A helical glutamate marked the site on Tetracenomycin F2 cyclase where the starting nanobody sat, near an exposed methionine, a proline and a lysine. All effects on binding described here, like the structures themselves, came from computational prediction and were not measured.

Target sequence: MAHRTLIVARMEPGMAGPIAKIFEESDSSELPHLVGVSRRTLFTFHDLYFHLVEADEDITPNLYQARSHPLYDDINTRLAECVSPYDPNWKEPKDAMANPFYVWTKDGGRLL

Starting nanobody: EVQLVESGGGLVQAGGSLRLSCVASGITISNNKLAWYRQPPGNERDWVATIIKERLYYADSVKGRFTVSRDNAKNTLYLQMNSLEPEDTATYYCWDISNKIWGQGTLVTVSS

Structure prediction before any mutation:
Amino acid sequence: MAHRTLIVARMEPGMAGPIAKIFEESDSSELPHLVGVSRRTLFTFHDLYFHLVEADEDITPNLYQARSHPLYDDINTRLAECVSPYDPNWKEPKDAMANPFYVWTKDGGRLL
Amino acid sequence: EVQLVESGGGLVQAGGSLRLSCVASGITISNNKLAWYRQPPGNERDWVATIIKERLYYADSVKGRFTVSRDNAKNTLYLQMNSLEPEDTATYYCWDISNKIWGQGTLVTVSS
Repeated sequence: MAHRTLIVARMEPGMAGPIAKIFEESDSSELPHLVGVSRRTLFTFHDLYFHLVEADEDITPNLYQARSHPLYDDINTRLAECVSPYDPNWKEPKDAMANPFYVWTKDGGRLL
Repeated sequence: EVQLVESGGGLVQAGGSLRLSCVASGITISNNKLAWYRQPPGNERDWVATIIKERLYYADSVKGRFTVSRDNAKNTLYLQMNSLEPEDTATYYCWDISNKIWGQGTLVTVSS
């Protein structure tokens, strides 16, 4: 069963190209495997940035463990030049994660 | 008045090279987030390259052929274009992402 994490931030229009290259390089490394990412989709809408991660399990524990890894530090530093927190009180990765409140599937019906 | 003025465009044969310049006045572009875009005839503007601090990002279509650079002493952004192809024909614009200012464009035509 797929687990989904949706990360929300702000970005200026024109950062999509650089952000895509940053992730292309990072996704060619071990980092997505350390976090457990199966699929990454990035969206922009006006000044908003949406980052959808799909995985077999909740990525949060592995993500927090990966925060000490040099590969994480590298991409985090580069993305900080391109996106900014949506919430000015942001302190940690969970603060940018959207809360699901409804899930429906064709085969399973309503799951949340 | 703040301006970005591109120059260096023209007609060149396939396989040739051109260097585009984007001179800024009224602002200092050192440390700004800067980009090149291009608009092929009858099409939308496409991202070409971005420079953020010392980091360089290129669209796949130009990687290995184009080089972006910045000369802070001359307050100028450059695009060195090598191995030009007819598909590179476009009006090229510099873009200051930080200040949201476009240049007026310079036309590059690559003949077969």

Residues are numbered sequentially along each chain, not by an antibody scheme. At the start, the binder's Lys33, Ile52 and Lys53 gathered around that glutamate, Glu81, while its Trp47, Thr50 and Tyr57 covered the target's Pro18. Each design made one replacement in the current lead, initially the starting nanobody.

## Design 1: Arg55Lys

Replacing Arg55 with lysine in the binder's CDR2 left predicted binding about the same. The arginine had rested against the target's Arg78, whereas lysine found no lasting partner. Elsewhere, the binder's Lys33 gained packing and a salt bridge with the target's Glu81, which may have offset the loss. The starting nanobody remained the lead.

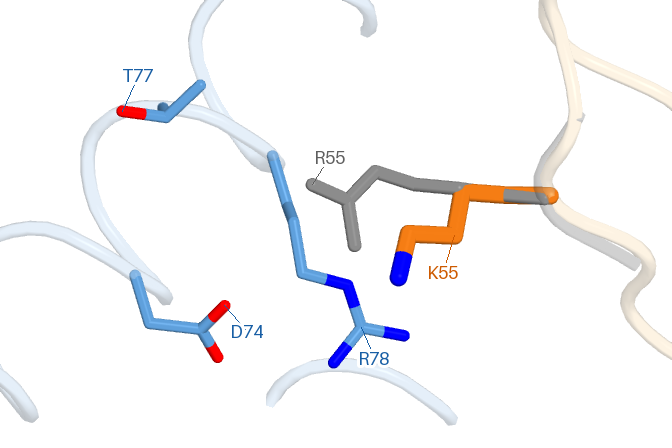
Arg55Lys near the target's Asp74, Thr77 and Arg78, with the old side chain gray, the new one orange and target residues blue. Throughout, dashed lines are the polar contacts of just the one model drawn; the description keeps to bonds found in a majority of the models.

## Design 2: Thr50Ile

Thr50Ile, also in CDR2, was predicted to bind more weakly and was dropped. Both side chains touched the target's Pro18, but the binder's Lys33 and Ile52 lost the target's Met15, and its Trp47 lost Lys21. New contacts, including hydrogen bonds to the target's Gly14 backbone and Arg78, did not compensate. The larger isoleucine may have shifted the surrounding packing.

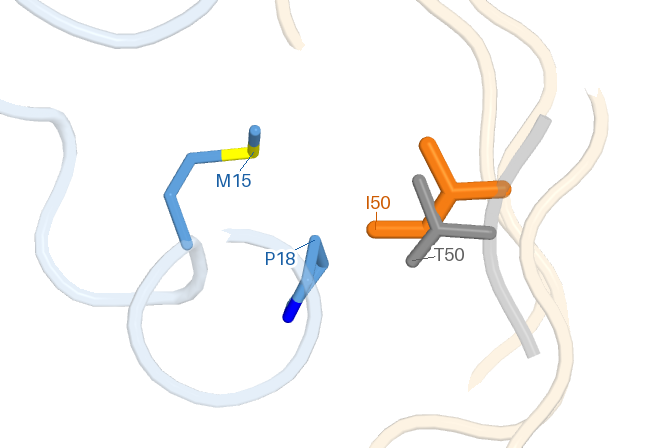
Thr50Ile beside the target's Met15 and Pro18.

## Design 3: Tyr58Asp

Tyr58Asp in CDR2 came out ahead in the prediction and became the current lead. Tyrosine had only grazed the target's Lys21; with aspartate, the binder's backbone hydrogen-bonded to it. That bond may have helped, although the binder's Lys63 also came near the like-charged Lys21.

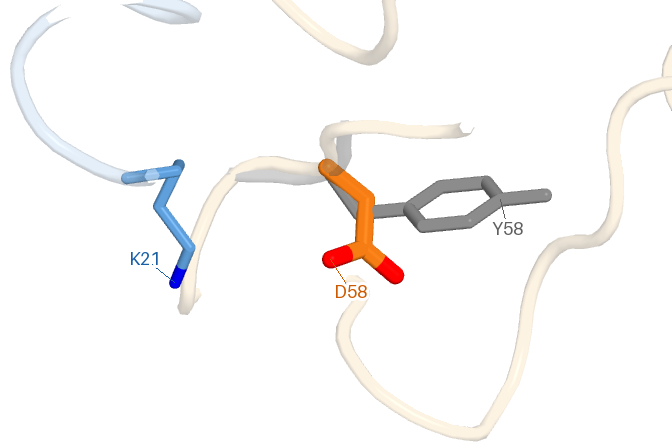
Tyr58Asp with the target's Lys21.

## Design 4: Tyr57Val

The calculation strongly disfavored Tyr57Val in CDR2, and the lead was unchanged. The tyrosine had lain across the target's Pro18, Lys21 and Ile22. With valine, the nanobody could not be placed reliably, suggesting that a short side chain could not span this helical surface.

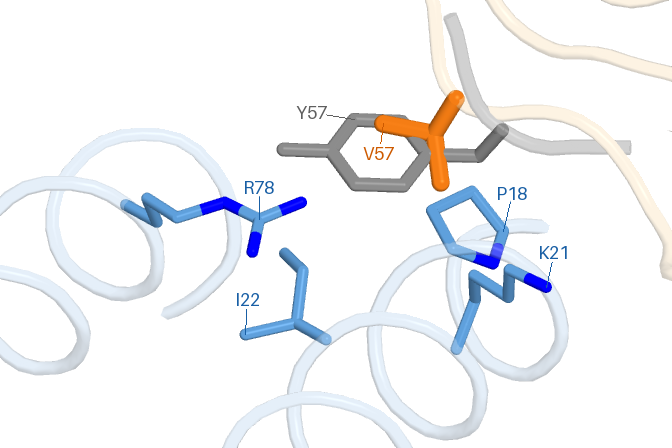
Tyr57Val facing the target's Pro18, Lys21, Ile22 and Arg78.

## Design 5: Arg55Tyr

Arg55Tyr was predicted to bind more tightly and was carried forward. In the current lead, the arginine had formed a salt bridge with the target's Asp74 but pressed against the like-charged Arg78. Tyrosine gave up the bridge and kept the packing, and the binder's Lys63 no longer crowded the target's Lys21. A neutral aromatic ring plausibly suited Arg78 because it could lie against it without repulsion.

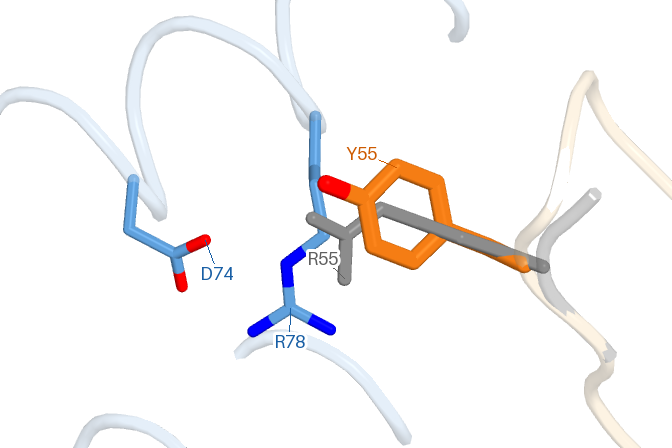
Arg55Tyr near the target's Asp74 and Arg78.

## Design 6: Ile52Gly

With Ile52Gly in CDR2, the design fell far behind in the prediction and was discarded. Isoleucine had nestled against the target's Met15 and Glu81, and glycine yielded no trustworthy arrangement of the complex. Removing the side chain probably left a hollow and loosened the loop.

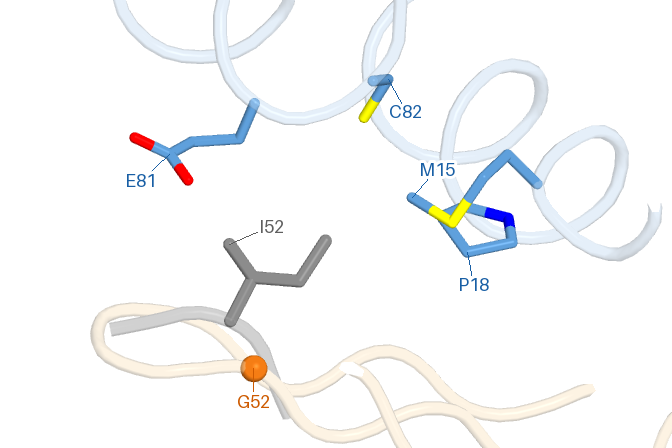
Ile52Gly among the target's Met15, Pro18, Glu81 and Cys82.

## Design 7: Asn99Thr

Asn99Thr in CDR3 was expected to enhance affinity, and it joined Asp58 and Tyr55 in the current lead. Neither asparagine nor threonine touched the target consistently, so the contacts did not explain the gain.

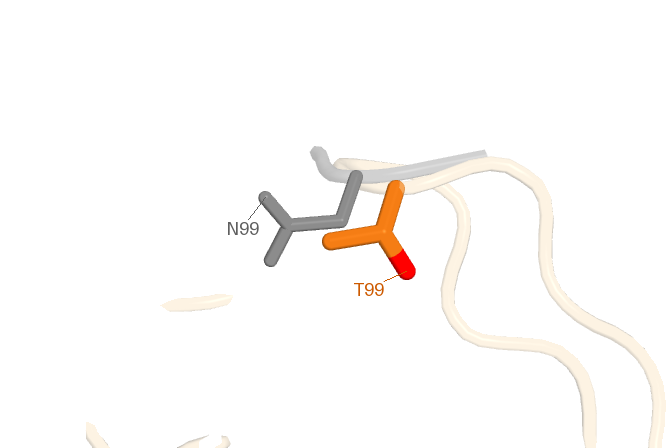
Asn99Thr, with no target residue close enough to be drawn.

## Design 8: Tyr57Ser

Tyr57Ser was predicted to bind far worse and was not kept. In place of a ring covering the target's Pro18, Lys21 and Ile22, serine offered only a hydroxyl on a short stem, and no dependable complex emerged. As with valine, the likely problem was lost reach and surface.

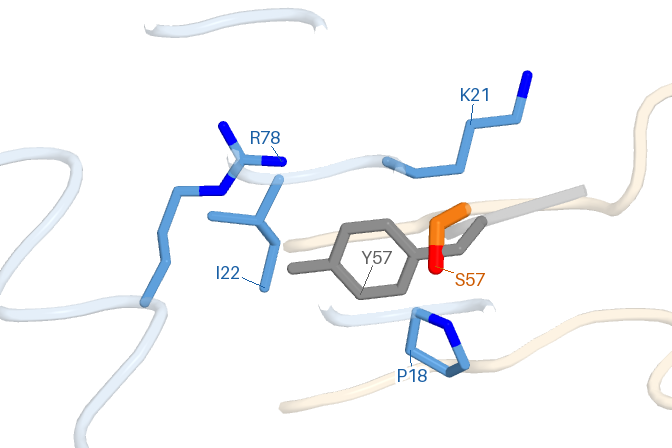
Tyr57Ser opposite the target's Pro18, Lys21, Ile22 and Arg78.

## Design 9: Lys53Glu

Reversing a CDR2 charge with Lys53Glu was expected to reduce affinity, so lysine stayed. The glutamate still touched the target's Glu81, but a salt bridge had become a meeting of negative charges. That repulsion apparently outweighed a new bridge between the binder's Lys100 and the target's Glu12.

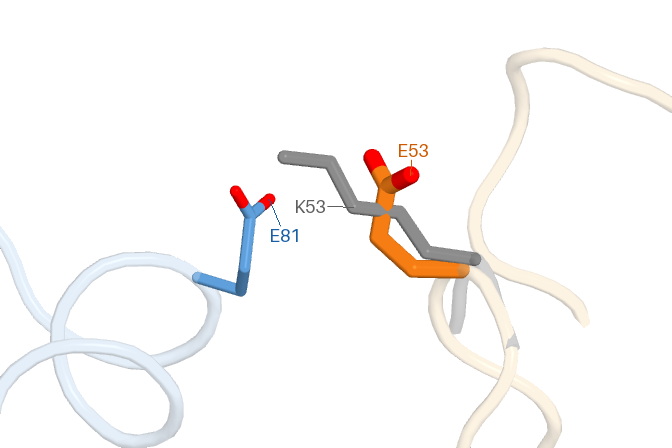
Lys53Glu next to the target's Glu81.

## Design 10: Asp58Tyr

Restoring the original residue with Asp58Tyr made little difference to the prediction, and the lead retained aspartate. The backbone hydrogen bond to the target's Lys21 gave way to a glancing contact. The earlier advantage of aspartate therefore seemed either modest or dependent on the rest of the binder.

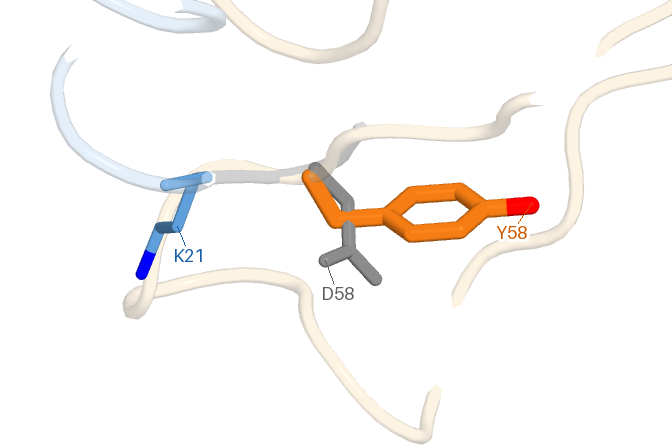
Asp58Tyr alongside the target's Lys21.

## Design 11: Ile52Pro

Ile52Pro came out behind in the calculation and was set aside. Proline kept the target's Met15 and Glu81 and also reached Cys82, while the binder's backbone at Glu54 and Tyr55 formed hydrogen bonds to Glu81. However, the binder's Lys33 and Lys53 lost their salt bridges to Glu81, Lys33 lost its bond to that residue's backbone, and the acidic Glu54 drew close. Proline probably reshaped the loop at the expense of charge pairing.

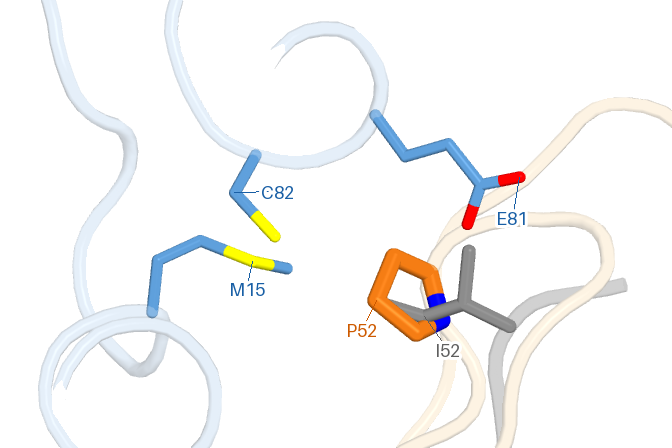
Ile52Pro by the target's Met15, Glu81 and Cys82.

## Design 12: Tyr57Phe

Removing a hydroxyl through Tyr57Phe gave weaker predicted binding, and tyrosine was retained. The ring still covered the target's Pro18, Lys21 and Ile22, which may be why phenylalanine fared less badly than valine or serine. Yet the binder's Lys33 lost its salt bridge to Glu81, and its Trp47 slipped off Lys21. The hydroxyl's role was not evident from the contacts at this position.

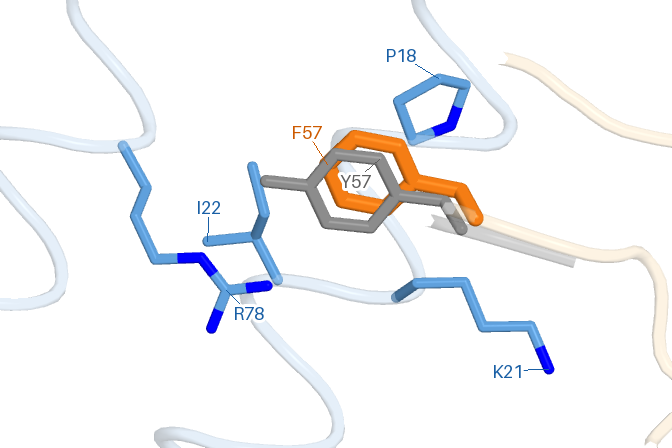
Tyr57Phe against the target's Pro18, Lys21, Ile22 and Arg78.

## Design 13: Tyr55Thr

Tyr55Thr was disfavored by the calculation and went no further. Threonine lost the packing on the target's Arg78, presumably being too short, so a neutral side chain alone did not seem sufficient. A salt bridge from the binder's Lys100 to the target's Glu12 appeared again without rescuing the design.

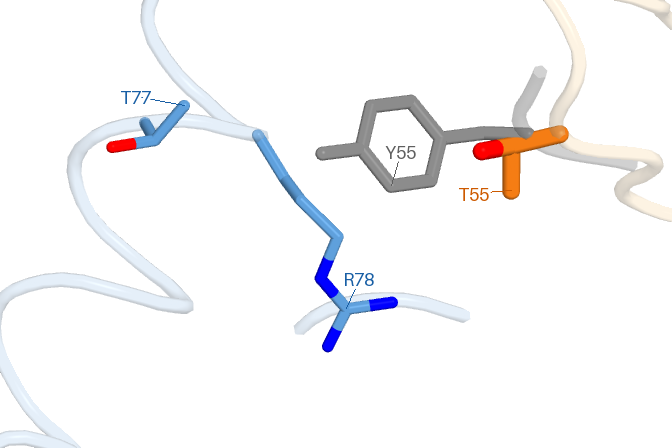
Tyr55Thr near the target's Thr77 and Arg78.

## Design 14: Ile52Leu

The Ile52Leu design was predicted to bind worse, leaving the lead as it stood. Leucine touched the target's Met15 and Glu81 as isoleucine had, but the binder's Lys33 lost contact with Met15. Because the two isomers differ in branching, shape seemed to matter here as well as hydrophobicity.

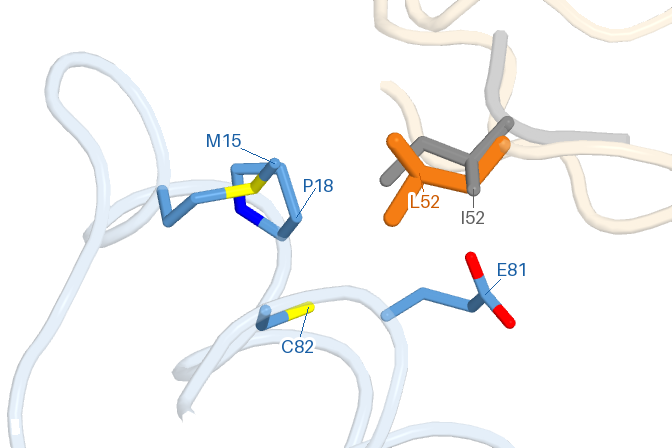
Ile52Leu amid the target's Met15, Pro18, Glu81 and Cys82.

## Design 15: Asp58Asn

Asp58Asn was roughly level with the current lead in the prediction and was not adopted. Asparagine only brushed the target's Lys21, without the backbone hydrogen bond. Together with the return to tyrosine, this suggested that neither the bond nor the negative charge was essential.

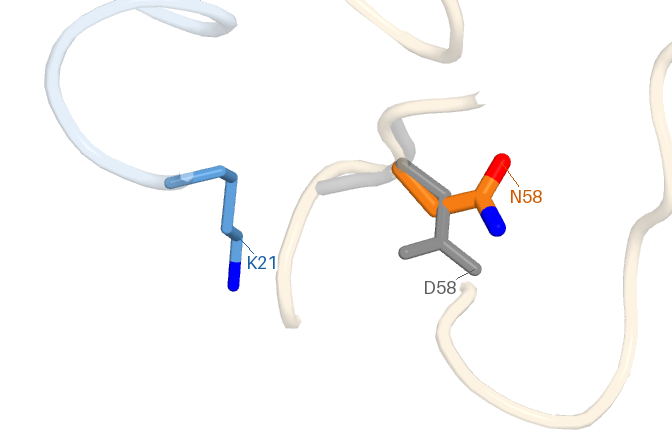
Asp58Asn with the target's Lys21.

## Design 16: Tyr55Phe

Predicted affinity hardly changed with Tyr55Phe, and the lead kept tyrosine. Phenylalanine lay against the target's Arg78 just as tyrosine had. Given the result with threonine, the ring appeared to be the useful feature and the hydroxyl dispensable.

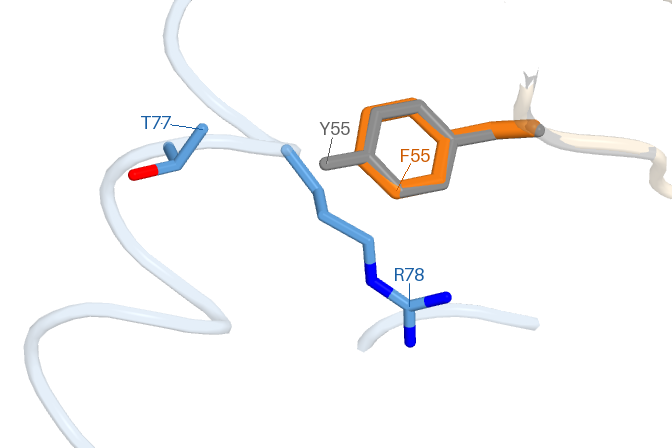
Tyr55Phe beside the target's Thr77 and Arg78.

## Design 17: Lys33Tyr

Lys33Tyr in CDR1 was expected to reduce affinity sharply and was rejected. Lysine had formed salt bridges with the target's Glu12 and Glu81, packed against Met15 and Glu81, and hydrogen-bonded to the Glu81 backbone. Tyrosine touched Met15 and hydrogen-bonded to Glu81, but could not pair charges. The binder's Trp95 also lost the target's Pro13, while its Ile52, Tyr57 and Ile97 gained contacts. Losing a positive charge between two glutamates was the likeliest cause.

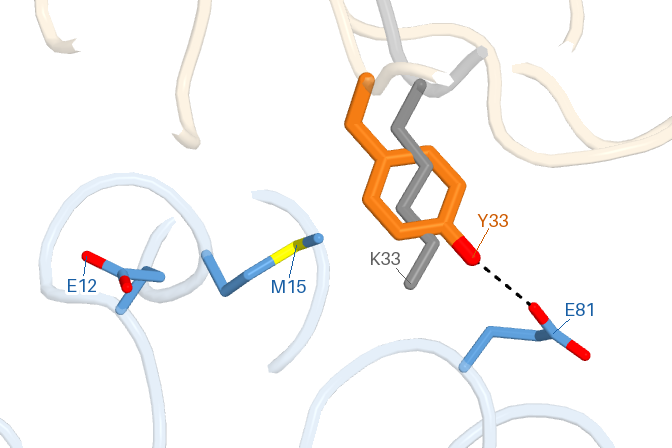
Lys33Tyr among the target's Glu12, Met15 and Glu81.

## Design 18: Tyr57Val

Tried again in a lead that now carried Tyr55 and Thr99, Tyr57Val was predicted to bind far more weakly and was dropped. Once more, removing the ring from the target's Pro18, Lys21 and Ile22 left no credible placement. The gains elsewhere had apparently not relieved the dependence on this tyrosine.

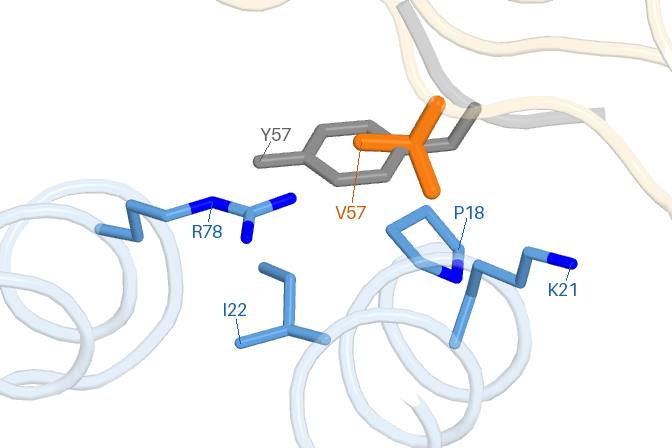
Tyr57Val in the later lead, facing the target's Pro18, Lys21, Ile22 and Arg78.

## What the predictions favored

The best overall was design 7, combining Tyr58Asp, Arg55Tyr and Asn99Thr. It was predicted to bind far better than the starting nanobody, with a confidently modelled interface.

Final nanobody: EVQLVESGGGLVQAGGSLRLSCVASGITISNNKLAWYRQPPGNERDWVATIIKEYLYDADSVKGRFTVSRDNAKNTLYLQMNSLEPEDTATYYCWDISTKIWGQGTLVTVSS

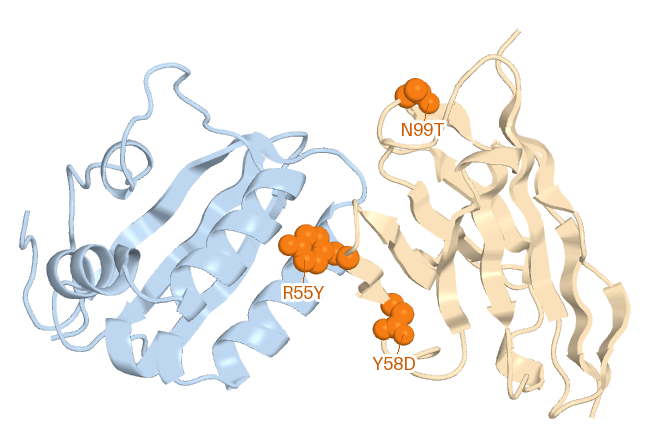
The whole final complex, with the target pale blue, the binder pale orange and side chains that differ from the start as orange spheres.

The predictions favored positive charge facing the target's acidic residues, with the binder's Lys33 between Glu12 and Glu81 and its Lys53 beside Glu81. They also favored close-fitting side chains on the helices: isoleucine at binder position 52 against Met15, threonine at 50 against Pro18, tyrosine at 57 across Pro18, Lys21 and Ile22, and either tyrosine or phenylalanine at 55 against Arg78. Position 58 was tolerant, and threonine at 99 was preferred for no visible reason. The binder's Trp47, Asp60, Trp95, Ile97 and Lys100 completed the interface but were never varied.

The calculation most strongly disfavored small side chains at 52 or 57 and tyrosine in place of Lys33. It also argued against an acid at 53, isoleucine at 50, threonine at 55, proline or leucine at 52 and phenylalanine at 57. Several of these kept their own contacts while neighbors lost theirs, so the predictions favored replacements that left the surrounding packing and salt bridges intact.